# Side chains at the interface of a minibinder and the phosphatase Ibp1

The target was the Cdc25 phosphatase Ibp1 from Zoopagomycota, possibly a single domain of it: MASFISAQELAQLVRDPTKTAGTDYLVVDVRDSDFAVGHIPGALNVPAHDMYAKAGSIIDTYSHVPLVVFHCMLSQQRGPKAARIYKETVDGRLKVSAPNDPLFAQSVRVLDRGFGGWVDSFLKTEPNLISNFDQEMWDTL

The starting design was a minibinder of 66 residues: SLSPDEQFKREIRRRIAALLRRRRARGPSDAGYEAFHNDARALREDLLRKAEAYPPSLATYIEYFY

Computed backbone of the complex, before any changes:
Amino acid sequence: MASFISAQELAQLVRDPTKTAGTDYLVVDVRDSDFAVGHIPGALNVPAHDMYAKAGSIIDTYSHVPLVVFHCMLSQQRGPKAARIYKETVDGRLKVSAPNDPLFAQSVRVLDRGFGGWVDSFLKTEPNLISNFDQEMWDTL
Amino acid sequence: SLSPDEQFKREIRRRIAALLRRRRARGPSDAGYEAFHNDARALREDLLRKAEAYPPSLATYIEYFY
């Protein structure tokens, strides 16, 4: 089983004005066409089918980030697969890395219930936690 | 009026929304994560069986949620 993070835990980071996406945490949203309906603020969109090609560049840019969170719509297949590919790439890099490489300390998790769960949790009470939300598109997804 | 394909898509969305609501009611825990995984998998299998009566694009649609 992949390590999970709850919507409540992740939201504590996303709503915290002292925390910056891409520095203190990174959300990697692996949806493709369904990304357009809305997303978590600051999320990096890397469709799951591109993960083998893109994992290296994500590591190159974000190796210093202590927490990387992957998700899709339900975090059942696309999200966990993308996280697994990323983690395998990380593990390969660490075999030849200096001992003080910050990548050693990076946590990789999957967002429980994905973006669907994020909307279920926050649309009514904290809608600002959902960027670019299109209600019509959501209702006819 | 909705086509049979669109009616099925609406049903898929309703069942996924219900799944998400049930998980929220239980709160975060290792047992809750596992139960959600099992319920989501069972739903996927049921929806894919029903999708056999529809064009292949409906199976693709179901998989997009996962």
């Amino acid at each position: 089983m992949a390590s999970f993070i709850s919507a409540q835990e992740l939201a504590q980071l996303v709503r915290d004005p002292t925390k910056t996406a891409g520095t203190d945490y990174l959300v990697v949203d692996v949806r493709d066409s369904d990304f357009a309906v809305g997303h978590i603020p600051g999320a990096l969109n890397v469709p799951a089918h591109d993960m083998y090609a893109k994992a290296g560049s994500i590591i190159d840019t974000y190796s210093h980030v202590p927490l990387v969170v992957f998700h899709c719509m339900l975090s059942q297949q696309r999200g966990p697969k993308a996280a697994r590919i990323y983690k395998e790439t990380v593990d390969g890099r660490l075999k030849v890395s200096a001992p003080n490489d910050p990548l050693f300390a990076q946590s990789v998790r999957v967002l429980d219930r994905g973006f669907g769960g994020w909307v279920d949790s926050f649309l009514k009470t904290e809608p600002n936690l959902i960027s670019n939300f299109d209600q019509e598109m959501w209702d006819t997804l | 009026s909705l086509s049979p394909d669109e009616q099925f898509k609406r049903e898929i969305r309703r069942r996924i929304a219900a799944l998400l609501r049930r998980r929220r009611a239980r709160g975060p825990s290792d047992a809750g994560y596992e139960a959600f995984h099992n319920d989501a998998r069972a739903l996927r299998e049921d929806l894919l069986r029903k999708a056999e009566a529809y064009p292949p694009s409906l199976a693709t649609y179901i998989e997009y949620f996962y």

The site centred on a target loop carrying Leu74, Gln76 and Gln77, followed by Arg78. Around it lay the target's Asp112, Arg113 and Asp120, its N-terminal Phe4 and Ser6, and its C-terminal Asp139 to Leu141.

The binder brought three helices to this surface. Helix 1 ran past target Leu74, Arg113 and Asp120, helix 2 faced target Gln76 and Phe4, and helix 3 led the binder's tail to the central loop.

Every structure here, and every gain, loss or lack of change, was computed rather than measured. Each design was compared with its parent, the best design up to that point. All edits were in the binder.

## Design 1: p.Tyr64Asp

With p.Tyr64Asp in helix 3, the design was expected to be a stronger binder. The tyrosine had rested against target Asp32. Aspartate gave up that contact but kept the backbone hydrogen bond to target Arg78, while binder Tyr61 lost its hydrogen bond to target Leu141. These losses did not explain the gain. The edit was carried forward.

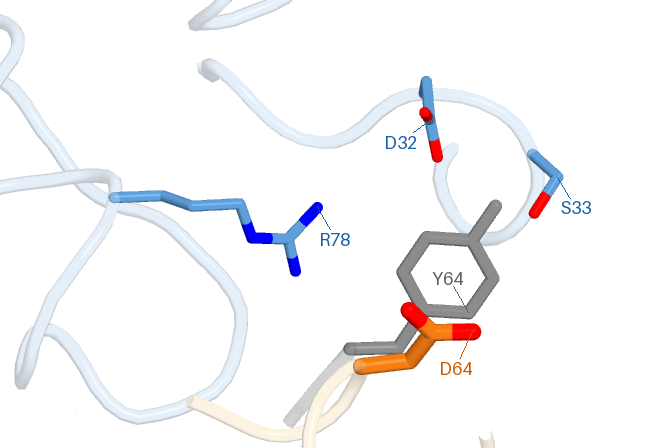
The p.Tyr64Asp edit, with the old side chain in gray, the new one in orange, and target Asp32, Ser33 and Arg78 in blue. Each close-up shows one of several predicted models, with close polar atoms joined by dashes; the description keeps to bonds found in a majority of the models.

## Design 2: p.Phe36Tyr

The helix 2 edit p.Phe36Tyr left expected binding about the same. The ring still lay against target Gln76 and Arg113, and tyrosine added a hydrogen bond to the backbone of target Leu74. However, binder Tyr66 lost its backbone bond to target Gln76, perhaps cancelling the benefit. The parent stayed.

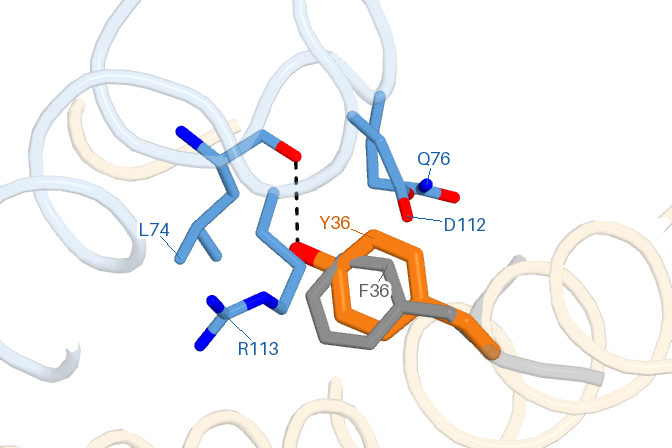
The p.Phe36Tyr edit with target Leu74, Gln76, Asp112 and Arg113.

## Design 3: p.Tyr61Met

After p.Tyr61Met in helix 3, a far weaker binder was expected. Tyrosine had leaned on target Leu141, whereas the variant could not be placed reliably on the target. A flexible methionine may have been a poor substitute for a rigid ring, either at the interface or within the binder's fold. The edit was dropped.

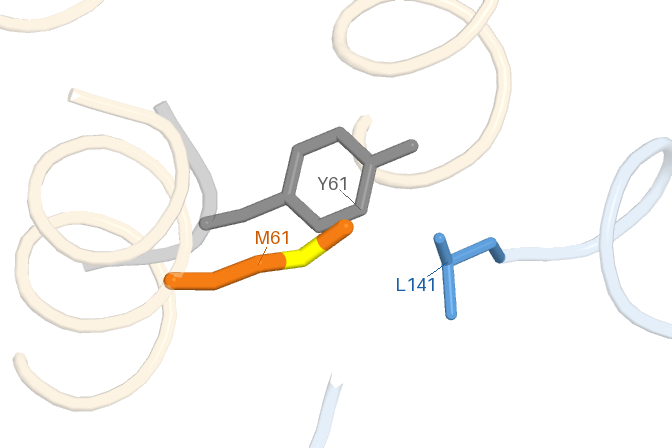
The p.Tyr61Met edit beside target Leu141.

## Design 4: p.Tyr33Arg, p.Phe36Tyr and p.Arg41Gln

Combining p.Tyr33Arg, p.Phe36Tyr and p.Arg41Gln in helix 2 was expected to give a stronger binder. Binder Arg33 kept the tyrosine's contacts with target Phe4 and Asp112, bringing a positive charge near an acid. Binder Tyr36 again bonded to the backbone of target Leu74, though it left target Gln76. At position 41, where arginine had made no lasting contact, glutamine hydrogen-bonded to that same Gln76.

Since p.Phe36Tyr alone had been neutral, the gain probably needed at least one of its companions. All three entered the new parent.

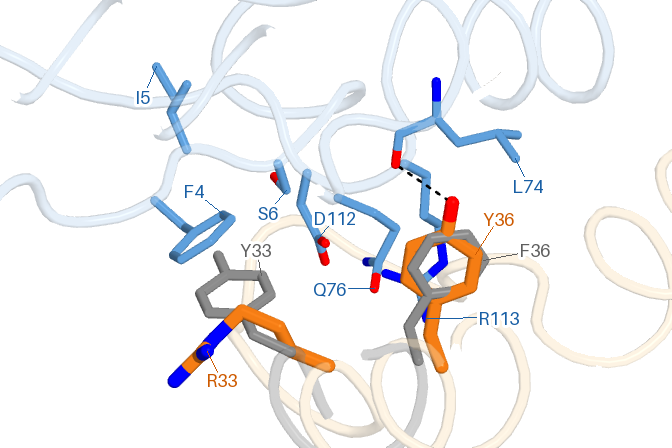
The p.Phe36Tyr and p.Tyr33Arg edits with target Phe4, Leu74, Gln76, Asp112 and Arg113.

## Design 5: p.Arg33Lys, p.Arg44Leu and p.Phe65Arg

The design carrying p.Arg33Lys and p.Arg44Leu in helix 2 and p.Phe65Arg in helix 3 was expected to be a much weaker binder. In the parent, Phe65 had nestled against target Met73 and Leu74, Arg33 had met target Phe4 and Asp112, and Arg44 had only grazed target Gln77. No dependable complex emerged for the variant. Putting a charge against the hydrophobic Met73 and Leu74 was a plausible cause, though not an isolated one. The parent was kept.

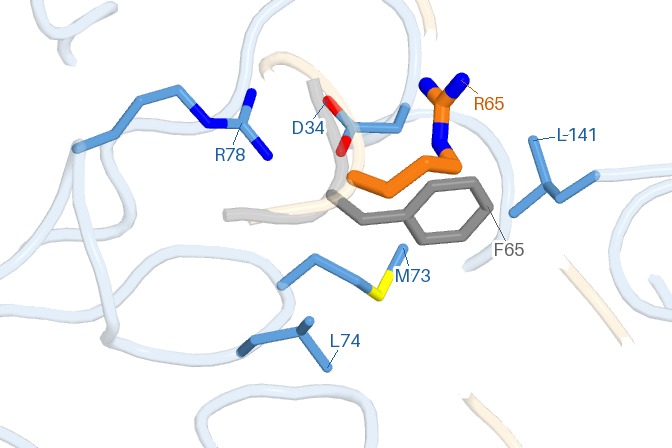
The p.Phe65Arg edit with target Asp34, Met73, Leu74, Arg78 and Leu141.

## Design 6: p.Leu20Gln

A weaker binder was expected from p.Leu20Gln in helix 1. Leucine had touched target Leu74, Gly116 and Asp120. Glutamine formed hydrogen bonds with target Arg113, and binder Arg23 gained a salt bridge to target Asp112, but binder positions 16 and 20 both lost contact with target Leu74. The polar gains apparently failed to repay the lost hydrophobic packing, and leucine stayed.

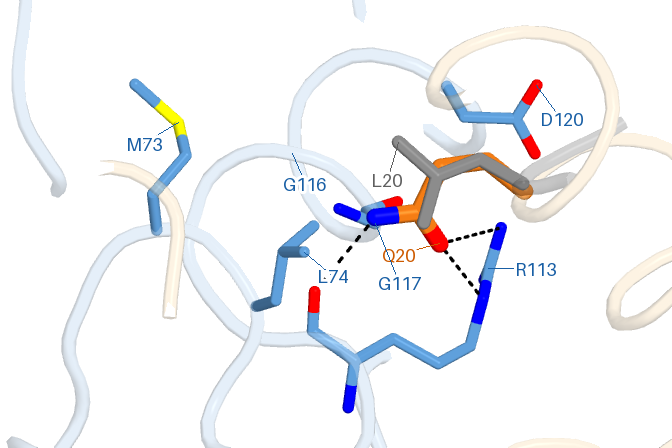
The p.Leu20Gln edit among target Leu74, Arg113, Gly116, Gly117 and Asp120.

## Design 7: p.Ala25Arg, p.Pro28Asp and p.Tyr66Phe

Together, p.Ala25Arg in helix 1, p.Pro28Asp in the following loop and p.Tyr66Phe at the tail were expected to make a far weaker binder. Position 25 lost its contact with target Arg113. Proline had met target Ser6, Gln8 and Glu9, whereas aspartate sat near the like charge of target Asp112. Binder Arg24 similarly approached target Arg113, although binder Arg23 gained a salt bridge.

Phenylalanine preserved the tail's contacts, so repulsion and rearrangement around the binder's loop seemed the likelier cause. None of the edits was kept.

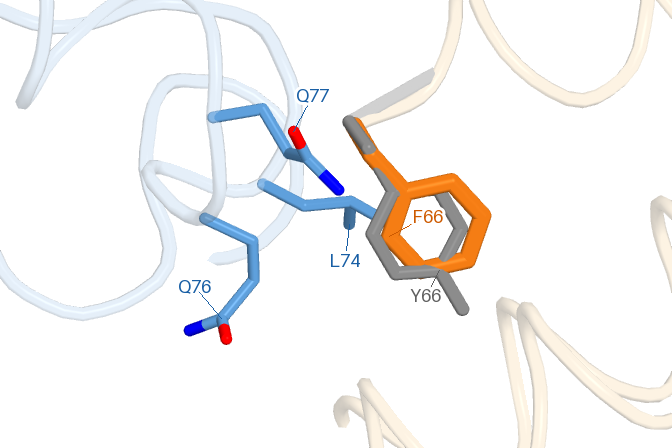
The p.Tyr66Phe edit with target Leu74, Gln76 and Gln77.

## Design 8: p.Arg23Ala

With p.Arg23Ala in helix 1, a stronger binder was expected. In the parent, this arginine had offered only a backbone hydrogen bond to target Arg113. Alanine kept that bond and also fitted against the residue. Binder Gly27 gained its own backbone bond to target Arg113, and binder Arg24 settled against target Asp120. Removing a long, positive side chain probably let the target's arginine come closer. This design became the parent.

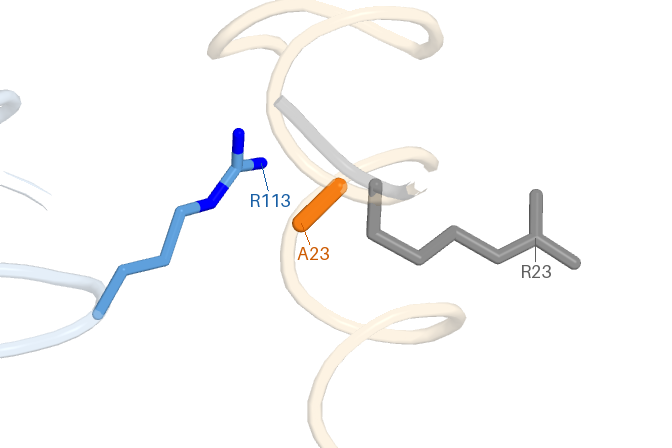
The p.Arg23Ala edit beside target Arg113.

## Design 9: p.Asp64Arg

Reversing a charge in helix 3 with p.Asp64Arg was expected to give an about equally strong binder. The backbone bond to target Arg78 persisted, and arginine added a hydrogen bond to target Ser33. Because opposite charges served similarly, the earlier gain here may have come from removing tyrosine rather than from adding an acid. Aspartate remained.

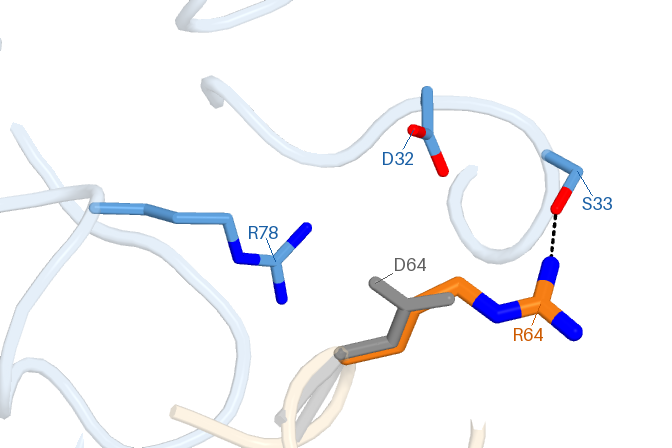
The p.Asp64Arg edit with target Asp32, Ser33 and Arg78.

## Design 10: p.Arg24Lys, p.Gln41Met and p.Tyr66Ile

The combination of p.Arg24Lys, p.Gln41Met and p.Tyr66Ile was expected to be a much weaker binder. In helix 1, lysine failed to keep arginine's salt bridge to target Asp120. In helix 2, methionine lost glutamine's hydrogen bond to target Gln76. At the tail, isoleucine lost the backbone bonds to target Gln77 and Arg78, and binder Phe65 lost its bond to target Leu74. With several regions disturbed, no single edit could be blamed. The parent stood.

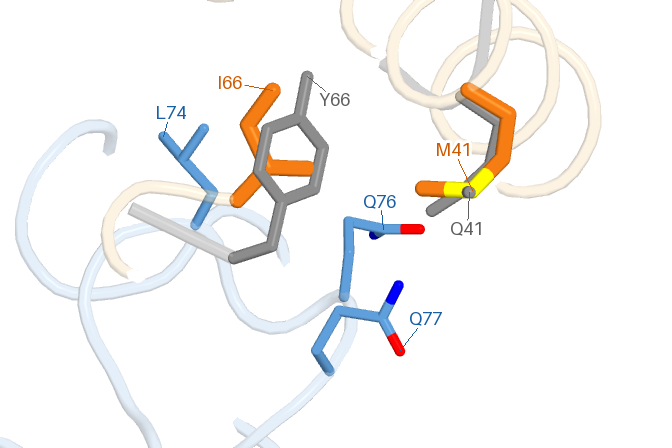
The p.Tyr66Ile and p.Gln41Met edits with target Leu74, Gln76 and Gln77.

## Design 11: p.Pro28Leu

The loop edit p.Pro28Leu was expected to yield a far weaker binder. Proline had only brushed target Ser6, Gln8 and Arg113, yet the variant had no trustworthy placement on the target. Such light contacts did not explain the loss; proline may instead have helped shape the turn between helices 1 and 2. It was retained.

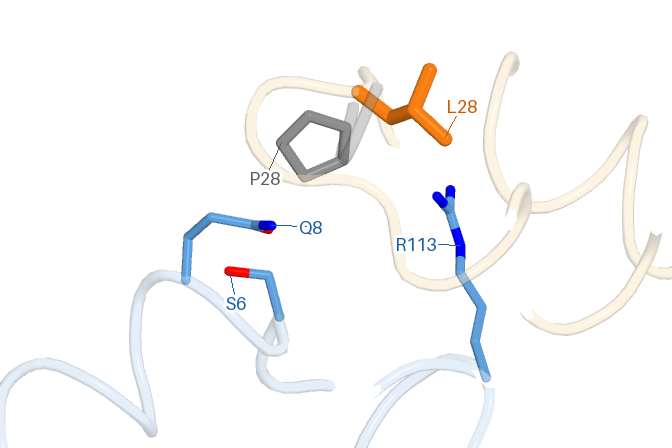
The p.Pro28Leu variant laid onto the parent's pose, with target Ser6, Gln8 and Arg113.

## Design 12: p.Arg13Glu, p.Arg44Gln and p.Tyr66Arg

With p.Arg13Glu, p.Arg44Gln and p.Tyr66Arg, the expectation was a much weaker binder. The parent's Arg13, in helix 1, had bonded to the backbone of target Asp139 and lain against target Thr140 and Leu141. Its Tyr66 had gripped the central loop, while its Arg44 hardly reached the target. The variant's binding mode was uncertain. An acid near the target's acidic end, or the loss of the tail's ring, could each have hurt. All three edits were set aside.

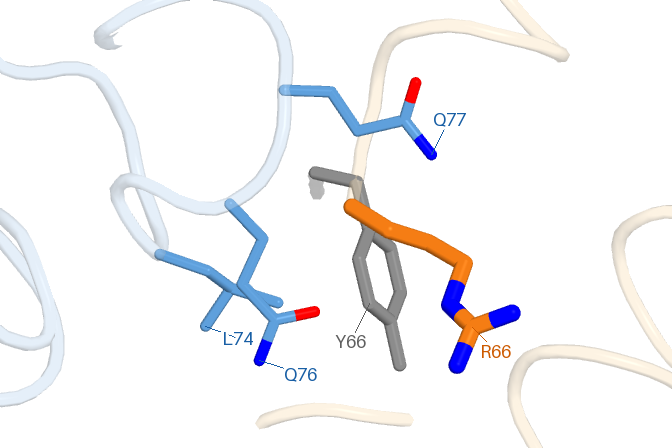
The p.Tyr66Arg edit with target Leu74, Gln76 and Gln77.

## Design 13: p.Arg21Asn, p.Arg24Ser and p.Arg44Trp

Replacing arginines in helices 1 and 2 through p.Arg21Asn, p.Arg24Ser and p.Arg44Trp was expected to produce a far weaker binder. Binder Arg21 and Arg44 had been marginal to the interface, but Arg24 had formed the salt bridge to target Asp120, which a short, neutral serine could not supply. That was a reasonable suspect, although the edits came together and the variant could not be positioned with confidence. The parent was unchanged.

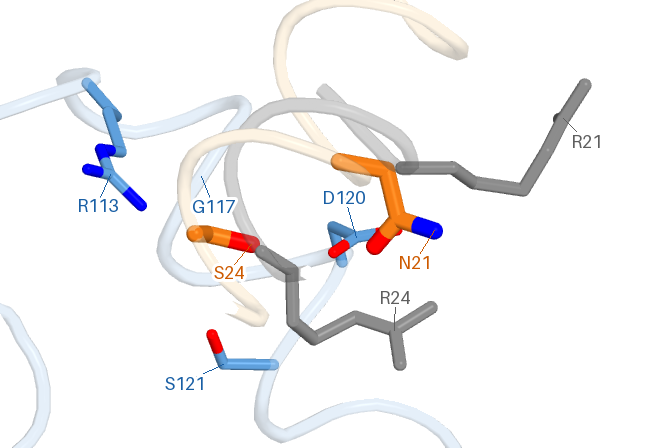
The p.Arg24Ser and p.Arg21Asn edits laid onto the parent's pose, with target Arg113, Gly117, Asp120 and Ser121.

## Design 14: p.Glu63Gln, p.Phe65Tyr and p.Tyr66Ile

At the binder's C-terminal end, p.Glu63Gln, p.Phe65Tyr and p.Tyr66Ile were expected to make a weaker binder. Position 63 had little contact to lose. Binder Tyr65 left target Leu74 for the polar target residues Ser33, Asp34 and Arg78. Binder Ile66 touched only target Leu74, with no backbone bonds to the central loop. As in design 10, the branched isoleucine may have suited this backbone pairing poorly, but it was never tested alone. These edits were discarded.

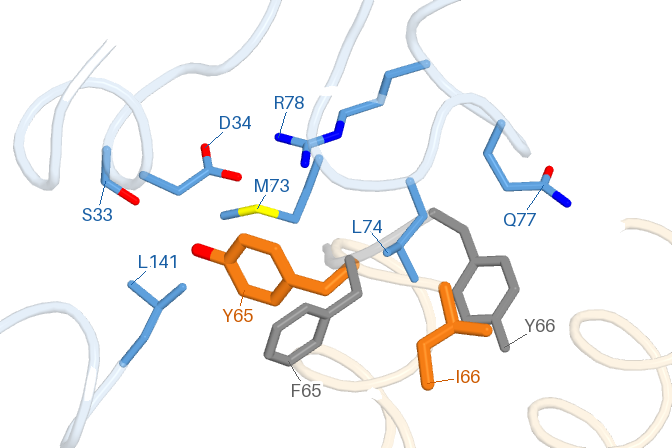
The p.Tyr66Ile and p.Phe65Tyr edits with target Ser33, Asp34, Leu74, Gln77 and Arg78.

## Design 15: p.Gln41Tyr

The helix 2 edit p.Gln41Tyr was expected to give neither a stronger nor a weaker binder. Glutamine's hydrogen bond to target Gln76 disappeared, and tyrosine found no stable partner, suggesting that the bond was dispensable in this parent. Glutamine stayed.

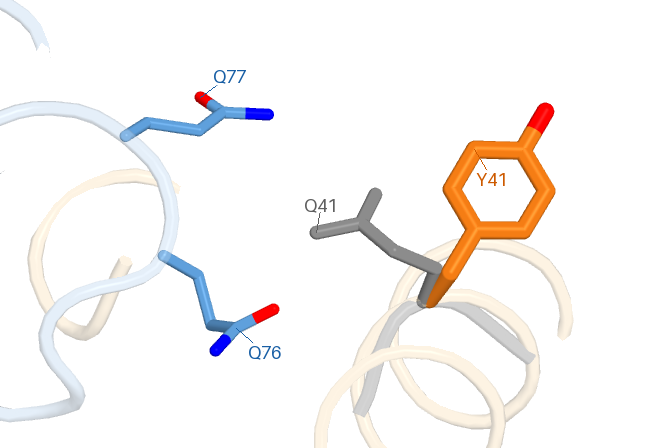
The p.Gln41Tyr edit with target Gln76 and Gln77.

## Design 16: p.His37Arg

After p.His37Arg, also in helix 2, a comparable binder was expected. Histidine had hydrogen-bonded to target Gln76, which arginine merely skimmed. This bond too seemed to add little, perhaps because water could replace it. The edit was not adopted.

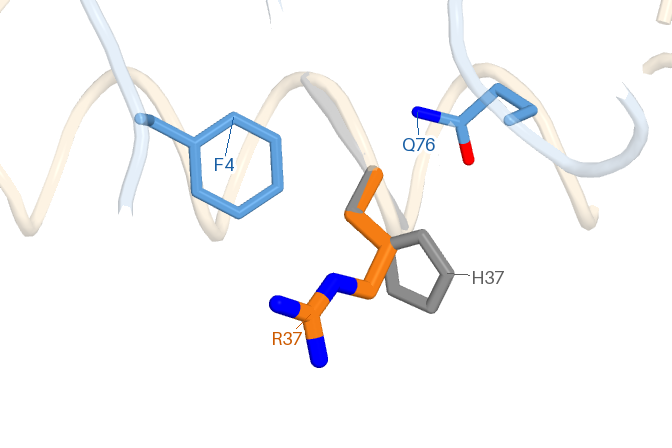
The p.His37Arg edit with target Phe4 and Gln76.

## Design 17: p.Pro28Asp, p.Asp30Glu and p.Asp46Glu

The loop edit p.Pro28Asp, with p.Asp30Glu and p.Asp46Glu in helix 2, left expected binding essentially unchanged. Binder Asp28 replaced proline's faint contacts with packing against target Ser6 and a salt bridge to target Arg113. Binder Ala23 and Gly27 lost their backbone bonds to that arginine, possibly an even trade. Positions 30 and 46 made no consistent target contact before or after. The parent remained.

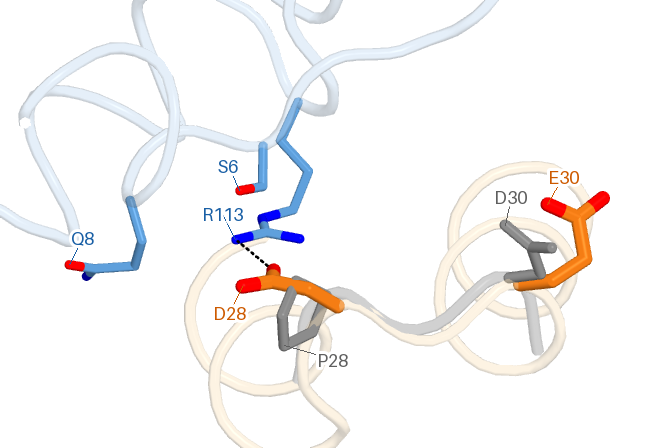
The p.Pro28Asp and p.Asp30Glu edits with target Ser6, Gln8 and Arg113.

## The combination of p.Arg23Ala, p.Tyr33Arg, p.Phe36Tyr, p.Arg41Gln and p.Tyr64Asp

The best overall was design 8, which carried these five edits: SLSPDEQFKREIRRRIAALLRRARARGPSDAGREAYHNDAQALREDLLRKAEAYPPSLATYIEDFY

It was expected to be a far stronger binder than the start, and its interface was predicted with confidence.

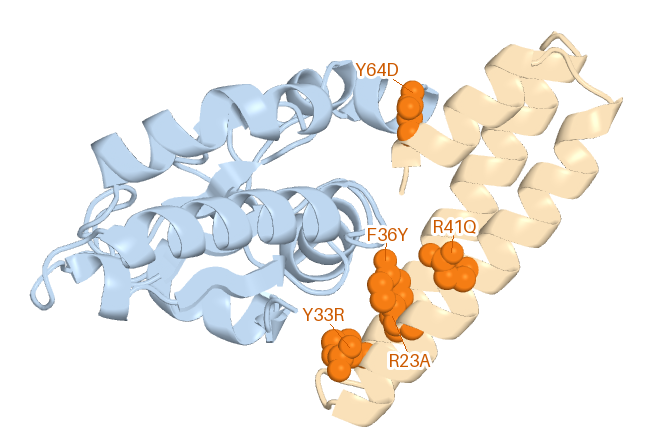
The whole final complex, with the target in pale blue, the binder in pale orange and side chains that differ from the start as orange spheres.

## What this target wanted from a binder

The predictions favored hydrophobic cover for target Leu74, supplied by binder Ile16, Leu20, Phe65 and Tyr66, and tyrosine over methionine at binder position 61, beside target Leu141. They also favored an aromatic tail whose backbone paired with the target's central loop. Every design that changed binder position 65 or 66 fared worse, although always with other edits present.

Along helix 1, the favored arrangement had a small residue at position 23 against target Arg113, with arginines at 13 and 24 reaching target Asp139 and Asp120; support for those arginines came only from contacts and combined edits. In helix 2, it had Arg33 beside target Phe4 and Asp112, and a ring at 36 against target Arg113. Binder positions 37 and 41 tolerated the single changes tried, and position 64 accepted either charge.

The predictions argued against glutamine at binder position 20, tyrosine at 64 and leucine at 28, where proline or, in one setting, aspartate served. Added hydrogen bonds and salt bridges did not reliably improve predicted binding, particularly when they came at the cost of hydrophobic packing or existing backbone bonds.